Q: The target is a YdhG-like domain-containing protein from Cellulomonas, possibly a single domain of it: MARGDAPASTVEEYLDALPAADAAALRRVRDEILALVPGGDQRISYQVPCVTYRDRPLVSLSRARDHLSLHLQSPPLARALAGTVTDVRWSGATAHFTADAPPSRATLEQVVRGRIAEVDARLDARSAGRG

The starting binder is a nanobody: DVQLVESGGGLVQAGGSLRLSCAASGFTGISIYSYWGRQAPGKGREWVSGITYDRGLTAYASSVKGRFTISRDNAKNTLYLQMNNLKPEDTALYYCARLVLDLSEGEIYKYWGQGTQVTVSS

A model of the two together, with the target as the first chain:
Amino acid sequence: MARGDAPASTVEEYLDALPAADAAALRRVRDEILALVPGGDQRISYQVPCVTYRDRPLVSLSRARDHLSLHLQSPPLARALAGTVTDVRWSGATAHFTADAPPSRATLEQVVRGRIAEVDARLDARSAGRG
Amino acid sequence: DVQLVESGGGLVQAGGSLRLSCAASGFTGISIYSYWGRQAPGKGREWVSGITYDRGLTAYASSVKGRFTISRDNAKNTLYLQMNNLKPEDTALYYCARLVLDLSEGEIYKYWGQGTQVTVSS
């Protein structure tokens, strides 16, 4: 019966199943994020679109019943940004927005640049071992 | 003791230039991201420009892109903001901030300087 009941296997398949305004908004946000991520890629992870960097999850996007979500994958970064990034509503490591009020370019740059820096710092600290 | 100390502010005519510095000392964690923000009288804080520590990726608010340049000297542990073609609307208290990762606790801390005043007269 319901091909539409199966989880999406590609990001475009996920987005194509959404209401048109939500899909368009998430595409724009996804495209802006990918433009900020050197060597970035995307896949479905835990049934939602996920942007990757250095083979690690960087951020994810999803649609809920009454909002859209940007998942930072980092509670510490979300806490550090919440006091100064105010065009989204914060819930834990997730920034909530709507199709008609997407995150600004400045917000996306701070989130994505911060996450890239965090991933690099954690991976490079592992490679360097103990100081 | 952790410190961020801004300098280089002052009074300047419209069209002029200033270079701000933010000297850092006492940090023991991994610095991951630094930025300049500003606060004009009666307004909220505005993010101006940021730079990552390990790759030097920069970003700018649309209101300053093309006029301001962020940079960093790792040997001096100092963050810079070169401000050209200044306008009266750039008048604000400018402060630097730094995000620091503590791997042992898995926490990220944000530190702020006290700021340096920039006043642009027409």

How does it sit on the target?

A: It lies mostly against helices. CDR2 faces the target's Arg113 to Asp124, CDR3 reaches Pro76 to Ala80 as well as Glu118 and Arg122, and CDR1 touches Ala117 and Glu118. The framework joins in, with Trp47 against the target's Ala106 and Gln110, and Trp112 against its Thr84. Numbering is sequential along each chain, not an antibody scheme. All structures and binding changes here are computed predictions, not measurements.

Q: What does D54K do in CDR2?

A: The binder's Asp54 sits near two other negative charges, the target's Asp120 and Asp124. With lysine, the design is predicted to bind better and becomes the parent, the design that further mutations build on. Lys54 touches both aspartates and forms a salt bridge with Asp124. Relief of repulsion probably outweighs having the target's positive Arg54 nearby.

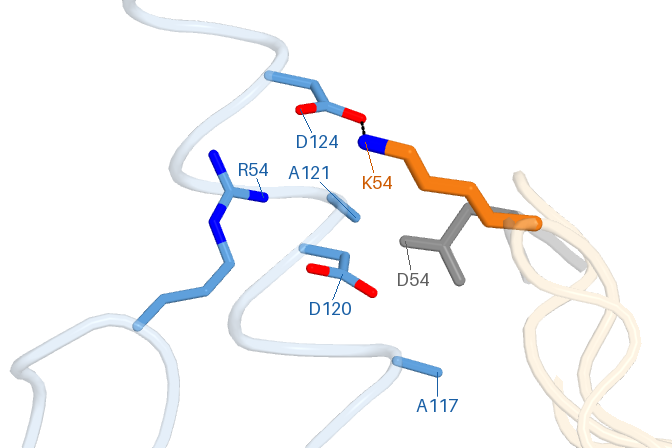
D54K, with the old side chain gray, the new one orange, and target residues including Arg54, Asp120 and Asp124 blue. Here and below, any dashes link polar atoms that lie close in one sampled model; the description keeps to bonds found in a majority of the models.

Q: What about R55H+I108Y?

A: In CDR2, Arg55 hydrogen-bonds to the target's Tyr53 and pairs with its Asp120. In CDR3, Ile108 rests against the target's Pro76, Leu77, Ala80 and Glu118. This design ranks far lower than the parent. It has no reliable predicted pose, so lost reach at 55 and crowding at 108 are only possibilities.

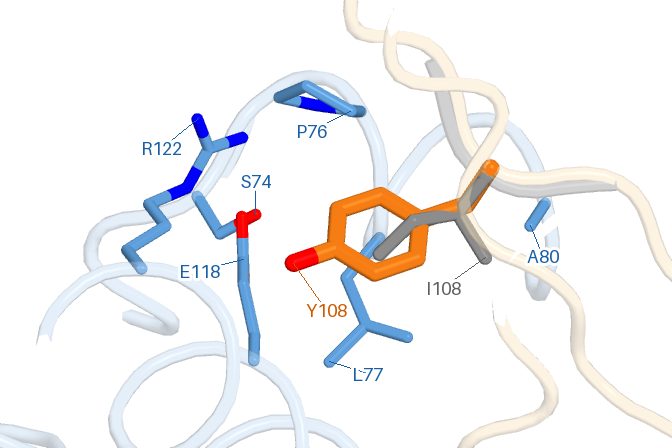
I108Y overlaid on the parent's pose, near target Pro76, Leu77, Ala80 and Glu118.

Q: And E107W in CDR3?

A: The binder's Glu107 touches the target's Pro76 and makes a salt bridge with its Arg79. Predicted binding is reduced. Tryptophan still lies against Arg79 but cannot form the bridge, a likely cause of the drop, although contacts also shift elsewhere.

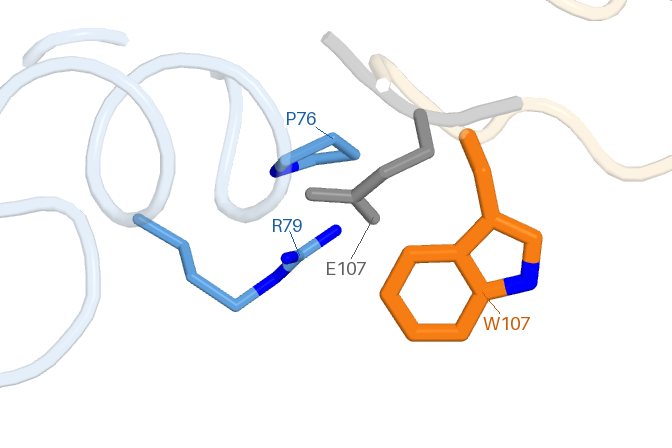
E107W beside target Pro76 and Arg79.

Q: How does K54S compare?

A: It removes the lysine that bridges to the target's Asp124. The design ranks about level with the parent, which keeps Lys54. Serine hydrogen-bonds to the target's Asp120 instead. That bond may compensate, or the earlier gain may come mainly from removing the negative charge.

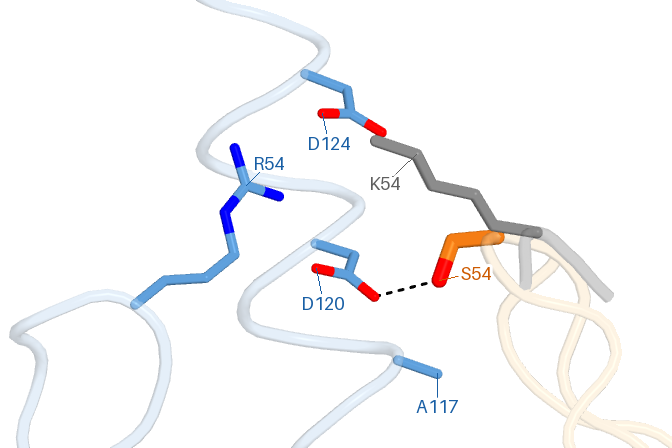
K54S with target Arg54, Asp120 and Asp124.

Q: And K54E at the same position?

A: Glutamate replaces the lysine lying against the target's Asp120 and Asp124. It is predicted to diminish binding sharply. No dependable pose emerges, but the result fits the idea that these aspartates repel an acidic side chain while accepting a neutral or positive one.

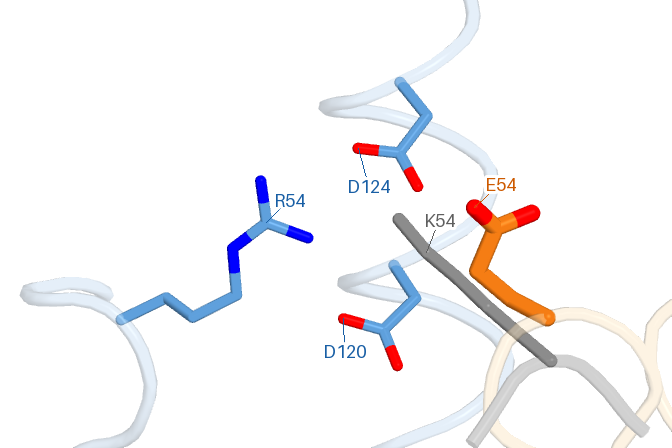
K54E near target Arg54, Asp120 and Asp124.

Q: What happens with E107D+I108R?

A: The binder's Glu107 pairs with the target's Arg79, and Ile108 covers the largely nonpolar patch around the target's Leu77. The design is predicted to bind far worse, and its placement is uncertain. A shorter acid might fall short of Arg79, and arginine is costly to bury, but the two effects cannot be separated.

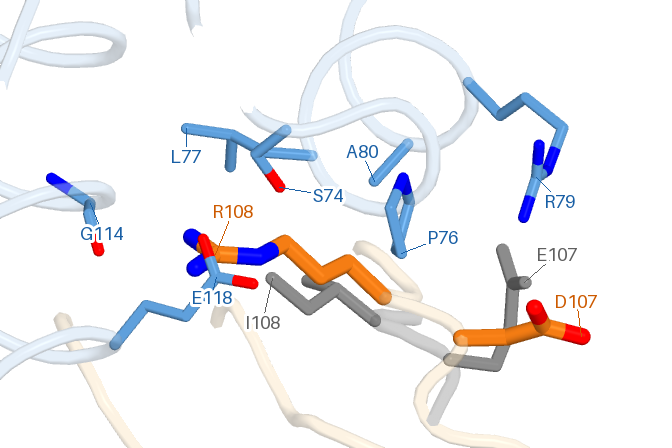
E107D+I108R overlaid on the parent's pose, with target Pro76, Leu77, Arg79 and Glu118.

Q: What does T58F do?

A: The binder's Thr58, in CDR2, only grazes the target's Arg113 in this parent. Predicted binding is essentially unchanged, and threonine stays. Phenylalanine makes equally scant contact, so its ring seems to find little to rest on.

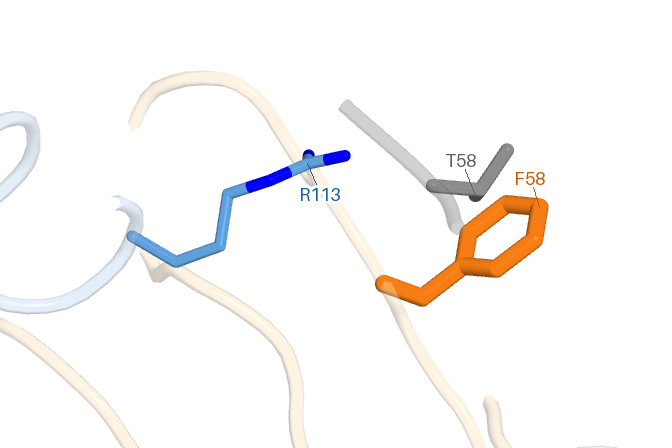
T58F beside target Arg113.

Q: How about R55Y?

A: The binder's Arg55 links to the target's Tyr53 and Asp120, despite lying near the target's Arg54. With tyrosine, the design ranks much lower and cannot be placed reliably. A rigid, neutral ring presumably fails to reproduce the contacts of arginine's long, flexible side chain.

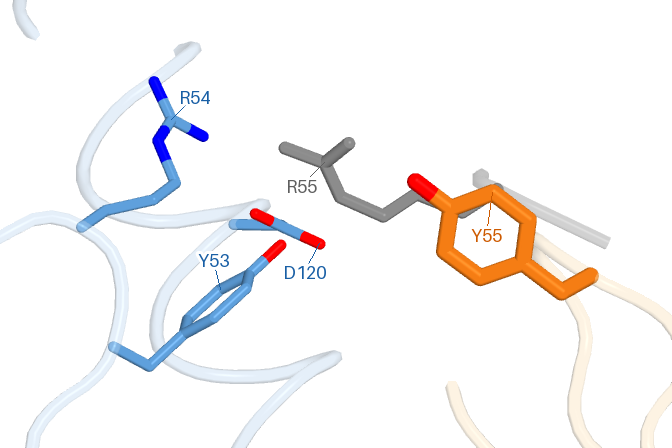
R55Y with target Tyr53, Arg54 and Asp120.

Q: And Y33F+L57W?

A: Tyr33 in CDR1 hydrogen-bonds to the target's Glu109 and touches its Arg113, while Leu57 in CDR2 sits among the target's Pro38, Arg113 and Ile116. Predicted binding is greatly reduced, with no trustworthy pose to inspect. Phenylalanine lacks the hydroxyl for that bond and tryptophan may be too bulky, so either or both could be responsible.

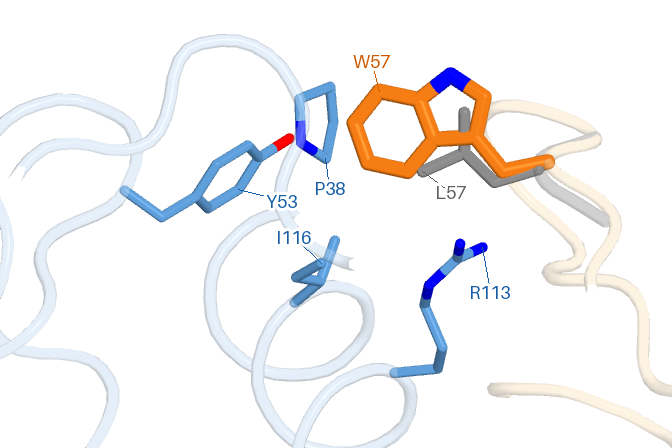
L57W overlaid on the parent's pose, among target Pro38, Tyr53, Arg113 and Ile116.

Q: What comes of G106D?

A: Gly106 in CDR3 makes only glancing contact with the target's Pro76 and Arg122. The mutation is predicted to boost binding and joins D54K in the parent. Asp106 forms a salt bridge with Arg122, and the gain probably comes from adding a charge partner where there was no side chain.

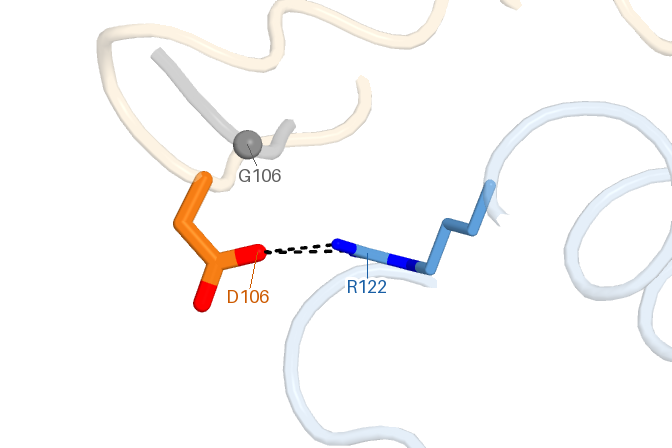
G106D beside target Arg122.

Q: What does R55D do on this parent?

A: Here the binder's Arg55 touches the target's Pro38 and hydrogen-bonds to its Tyr53. The design ranks lower. Asp55 loses both contacts and brings a negative charge near the target's Asp120, while the binder's Leu57, Thr58 and Ile108 each lose a contact too. As neutral tyrosine also fares poorly, arginine's reach and hydrogen bonding probably matter beyond charge alone.

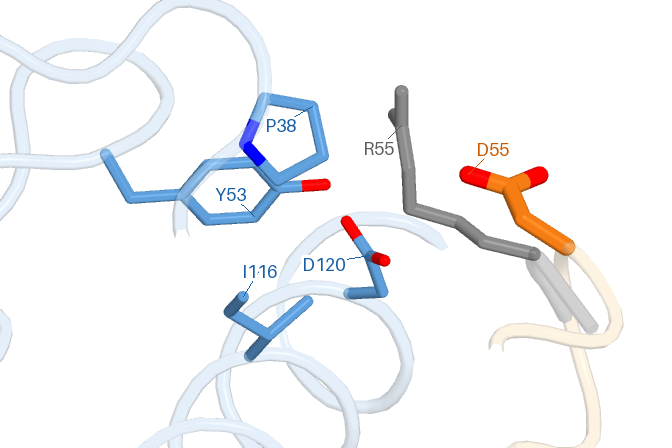
R55D with target Pro38, Tyr53, Ile116 and Asp120.

Q: And I30L in CDR1?

A: The binder's Ile30 just brushes the target's Ala121. The ranking hardly moves, and isoleucine is retained. Leucine touches just as lightly, which suggests a position at the edge of the interface.

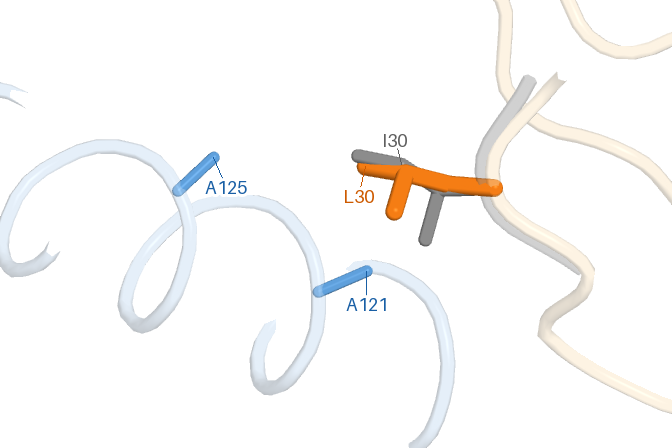
I30L near target Ala121 and Ala125.

Q: What about I32F, two residues along?

A: The binder's Ile32 lies against the target's Ala117 and Glu118. Predicted binding is improved, so Phe32 enters the parent. The ring keeps those contacts and extends to the target's Ala121. Broader coverage of the helix may help, as may shifts elsewhere, including a new salt bridge from framework Lys65 to the target's Glu109.

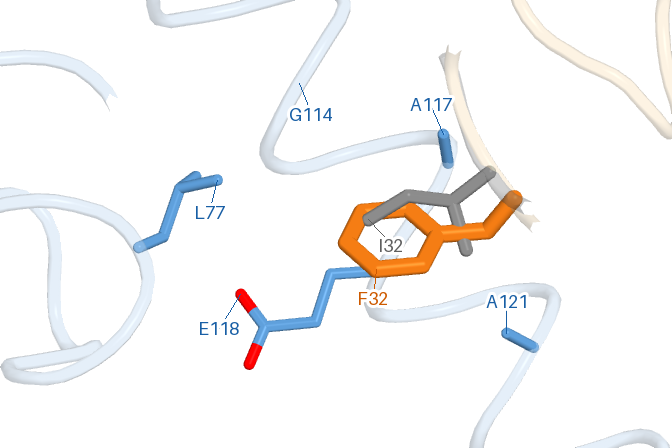
I32F with target Ala117, Glu118 and Ala121.

Q: How does T58E+K110W fare?

A: The binder's Thr58 now hydrogen-bonds through its backbone to the target's Arg113, and Lys110 in CDR3 bonds to the backbone of the target's Ala80. The pair is predicted to bind worse. Glu58 preserves its backbone bond, whereas Trp110 leans on the target's Arg79 and Ala80 without a hydrogen bond. That loss is a plausible cause, though neither mutation is tested alone.

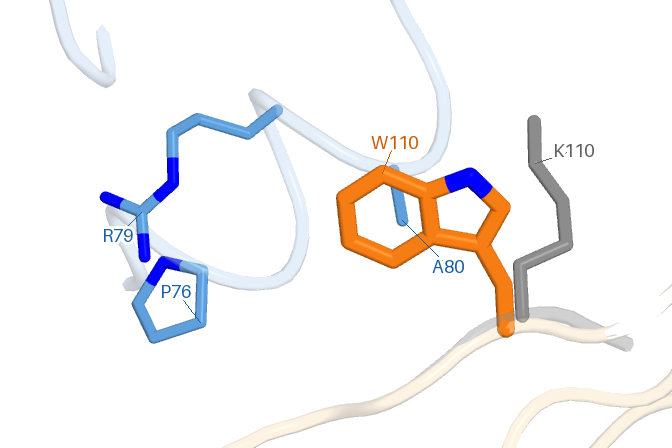
K110W beside target Pro76, Arg79 and Ala80.

Q: And F32Y?

A: This adds a hydroxyl to the ring resting on the target's Ala117, Glu118 and Ala121. The design ranks far lower. Tyr32 touches the same three residues, and the few changes elsewhere do not readily explain so large a drop. One possibility is that the hydroxyl is buried without a partner.

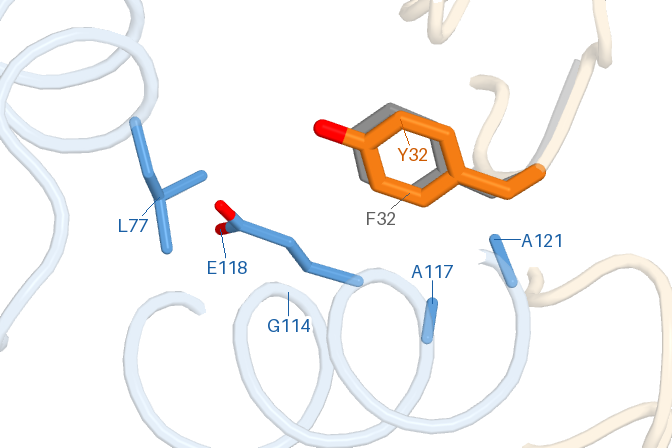
F32Y among target Leu77, Gly114, Ala117, Glu118 and Ala121.

Q: What does F32L+K110H do?

A: The binder's Phe32 covers that same helical patch, and its Lys110 bonds to the backbone of the target's Ala80. This design ranks higher, and both mutations are kept. Leu32 touches the target's Ala117 and Glu118, giving up Ala121, while His110 keeps the backbone bond and adds contact with the target's Thr84. Elsewhere, the binder's Tyr33 and Trp47 pick up contacts along the helix carrying the target's Glu109, while other contacts, including the Lys65 bridge, are lost. The overall fit may be better, but neither mutation can take the credit alone.

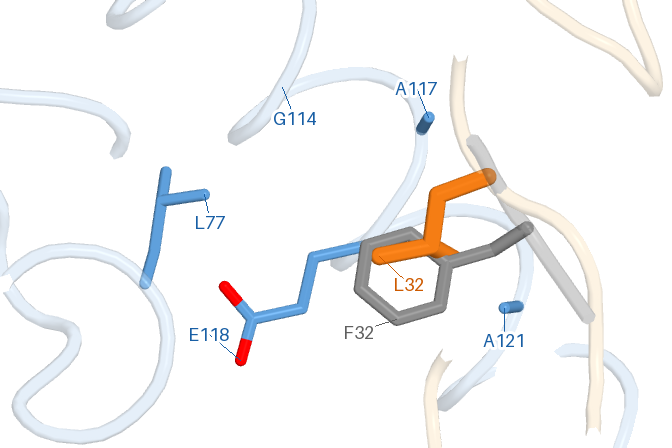
F32L with target Ala117, Glu118 and Ala121.

Q: What does K54S do in this background?

A: The binder's Lys54 still touches the target's Asp120 and bridges to its Asp124. Predicted binding stays about the same, so lysine remains. Serine again hydrogen-bonds to Asp120, supporting the view that the salt bridge is replaceable.

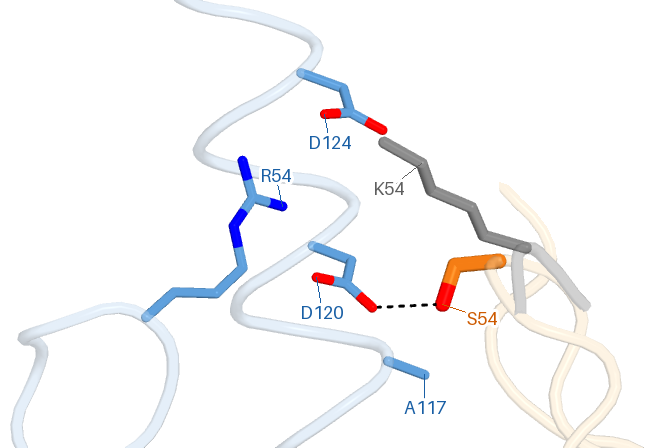
K54S near target Arg54, Ala117, Asp120 and Asp124.

Q: Which design ranks highest overall?

A: The one carrying I32L+D54K+G106D+K110H, which is predicted to bind far better than the start and has a confidently modelled interface: DVQLVESGGGLVQAGGSLRLSCAASGFTGISLYSYWGRQAPGKGREWVSGITYKRGLTAYASSVKGRFTISRDNAKNTLYLQMNNLKPEDTALYYCARLVLDLSEDEIYHYWGQGTQVTVSS

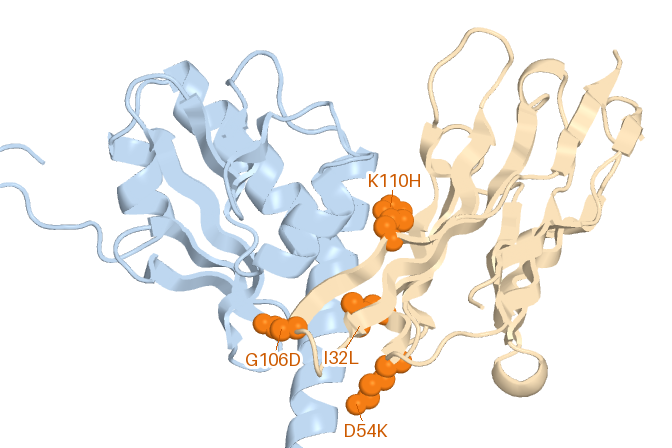
The final complex, with the target pale blue, the binder pale orange, and the side chains that differ from the start as orange spheres.

Q: So what does this target want from a binder?

A: The predictions favor matching its charges locally. Binder position 54 suits lysine or serine, and should not be acidic beside the target's Asp120 and Asp124. CDR3, by contrast, benefits from acids, with Asp106 and Glu107 pairing with the target's Arg122 and Arg79.

They also favor a nonpolar side chain at binder position 32 against the target's Ala117, arginine at 55 reaching the target's Tyr53, and probably a hydrogen-bond donor at 110 for the backbone of the target's Ala80. Leu32 with His110 is the best combination tried. The binder's Tyr33, Leu57 and Ile108 look worth keeping, though they are changed only in double mutants, and framework Trp47 and Trp112 supply contacts that go untested.

The predictions argue against tyrosine at binder position 32, tyrosine or aspartate at 55, and tryptophan at 107. Positions 30 and 58, whose side chains contribute little contact, gain nothing from the mutations tried.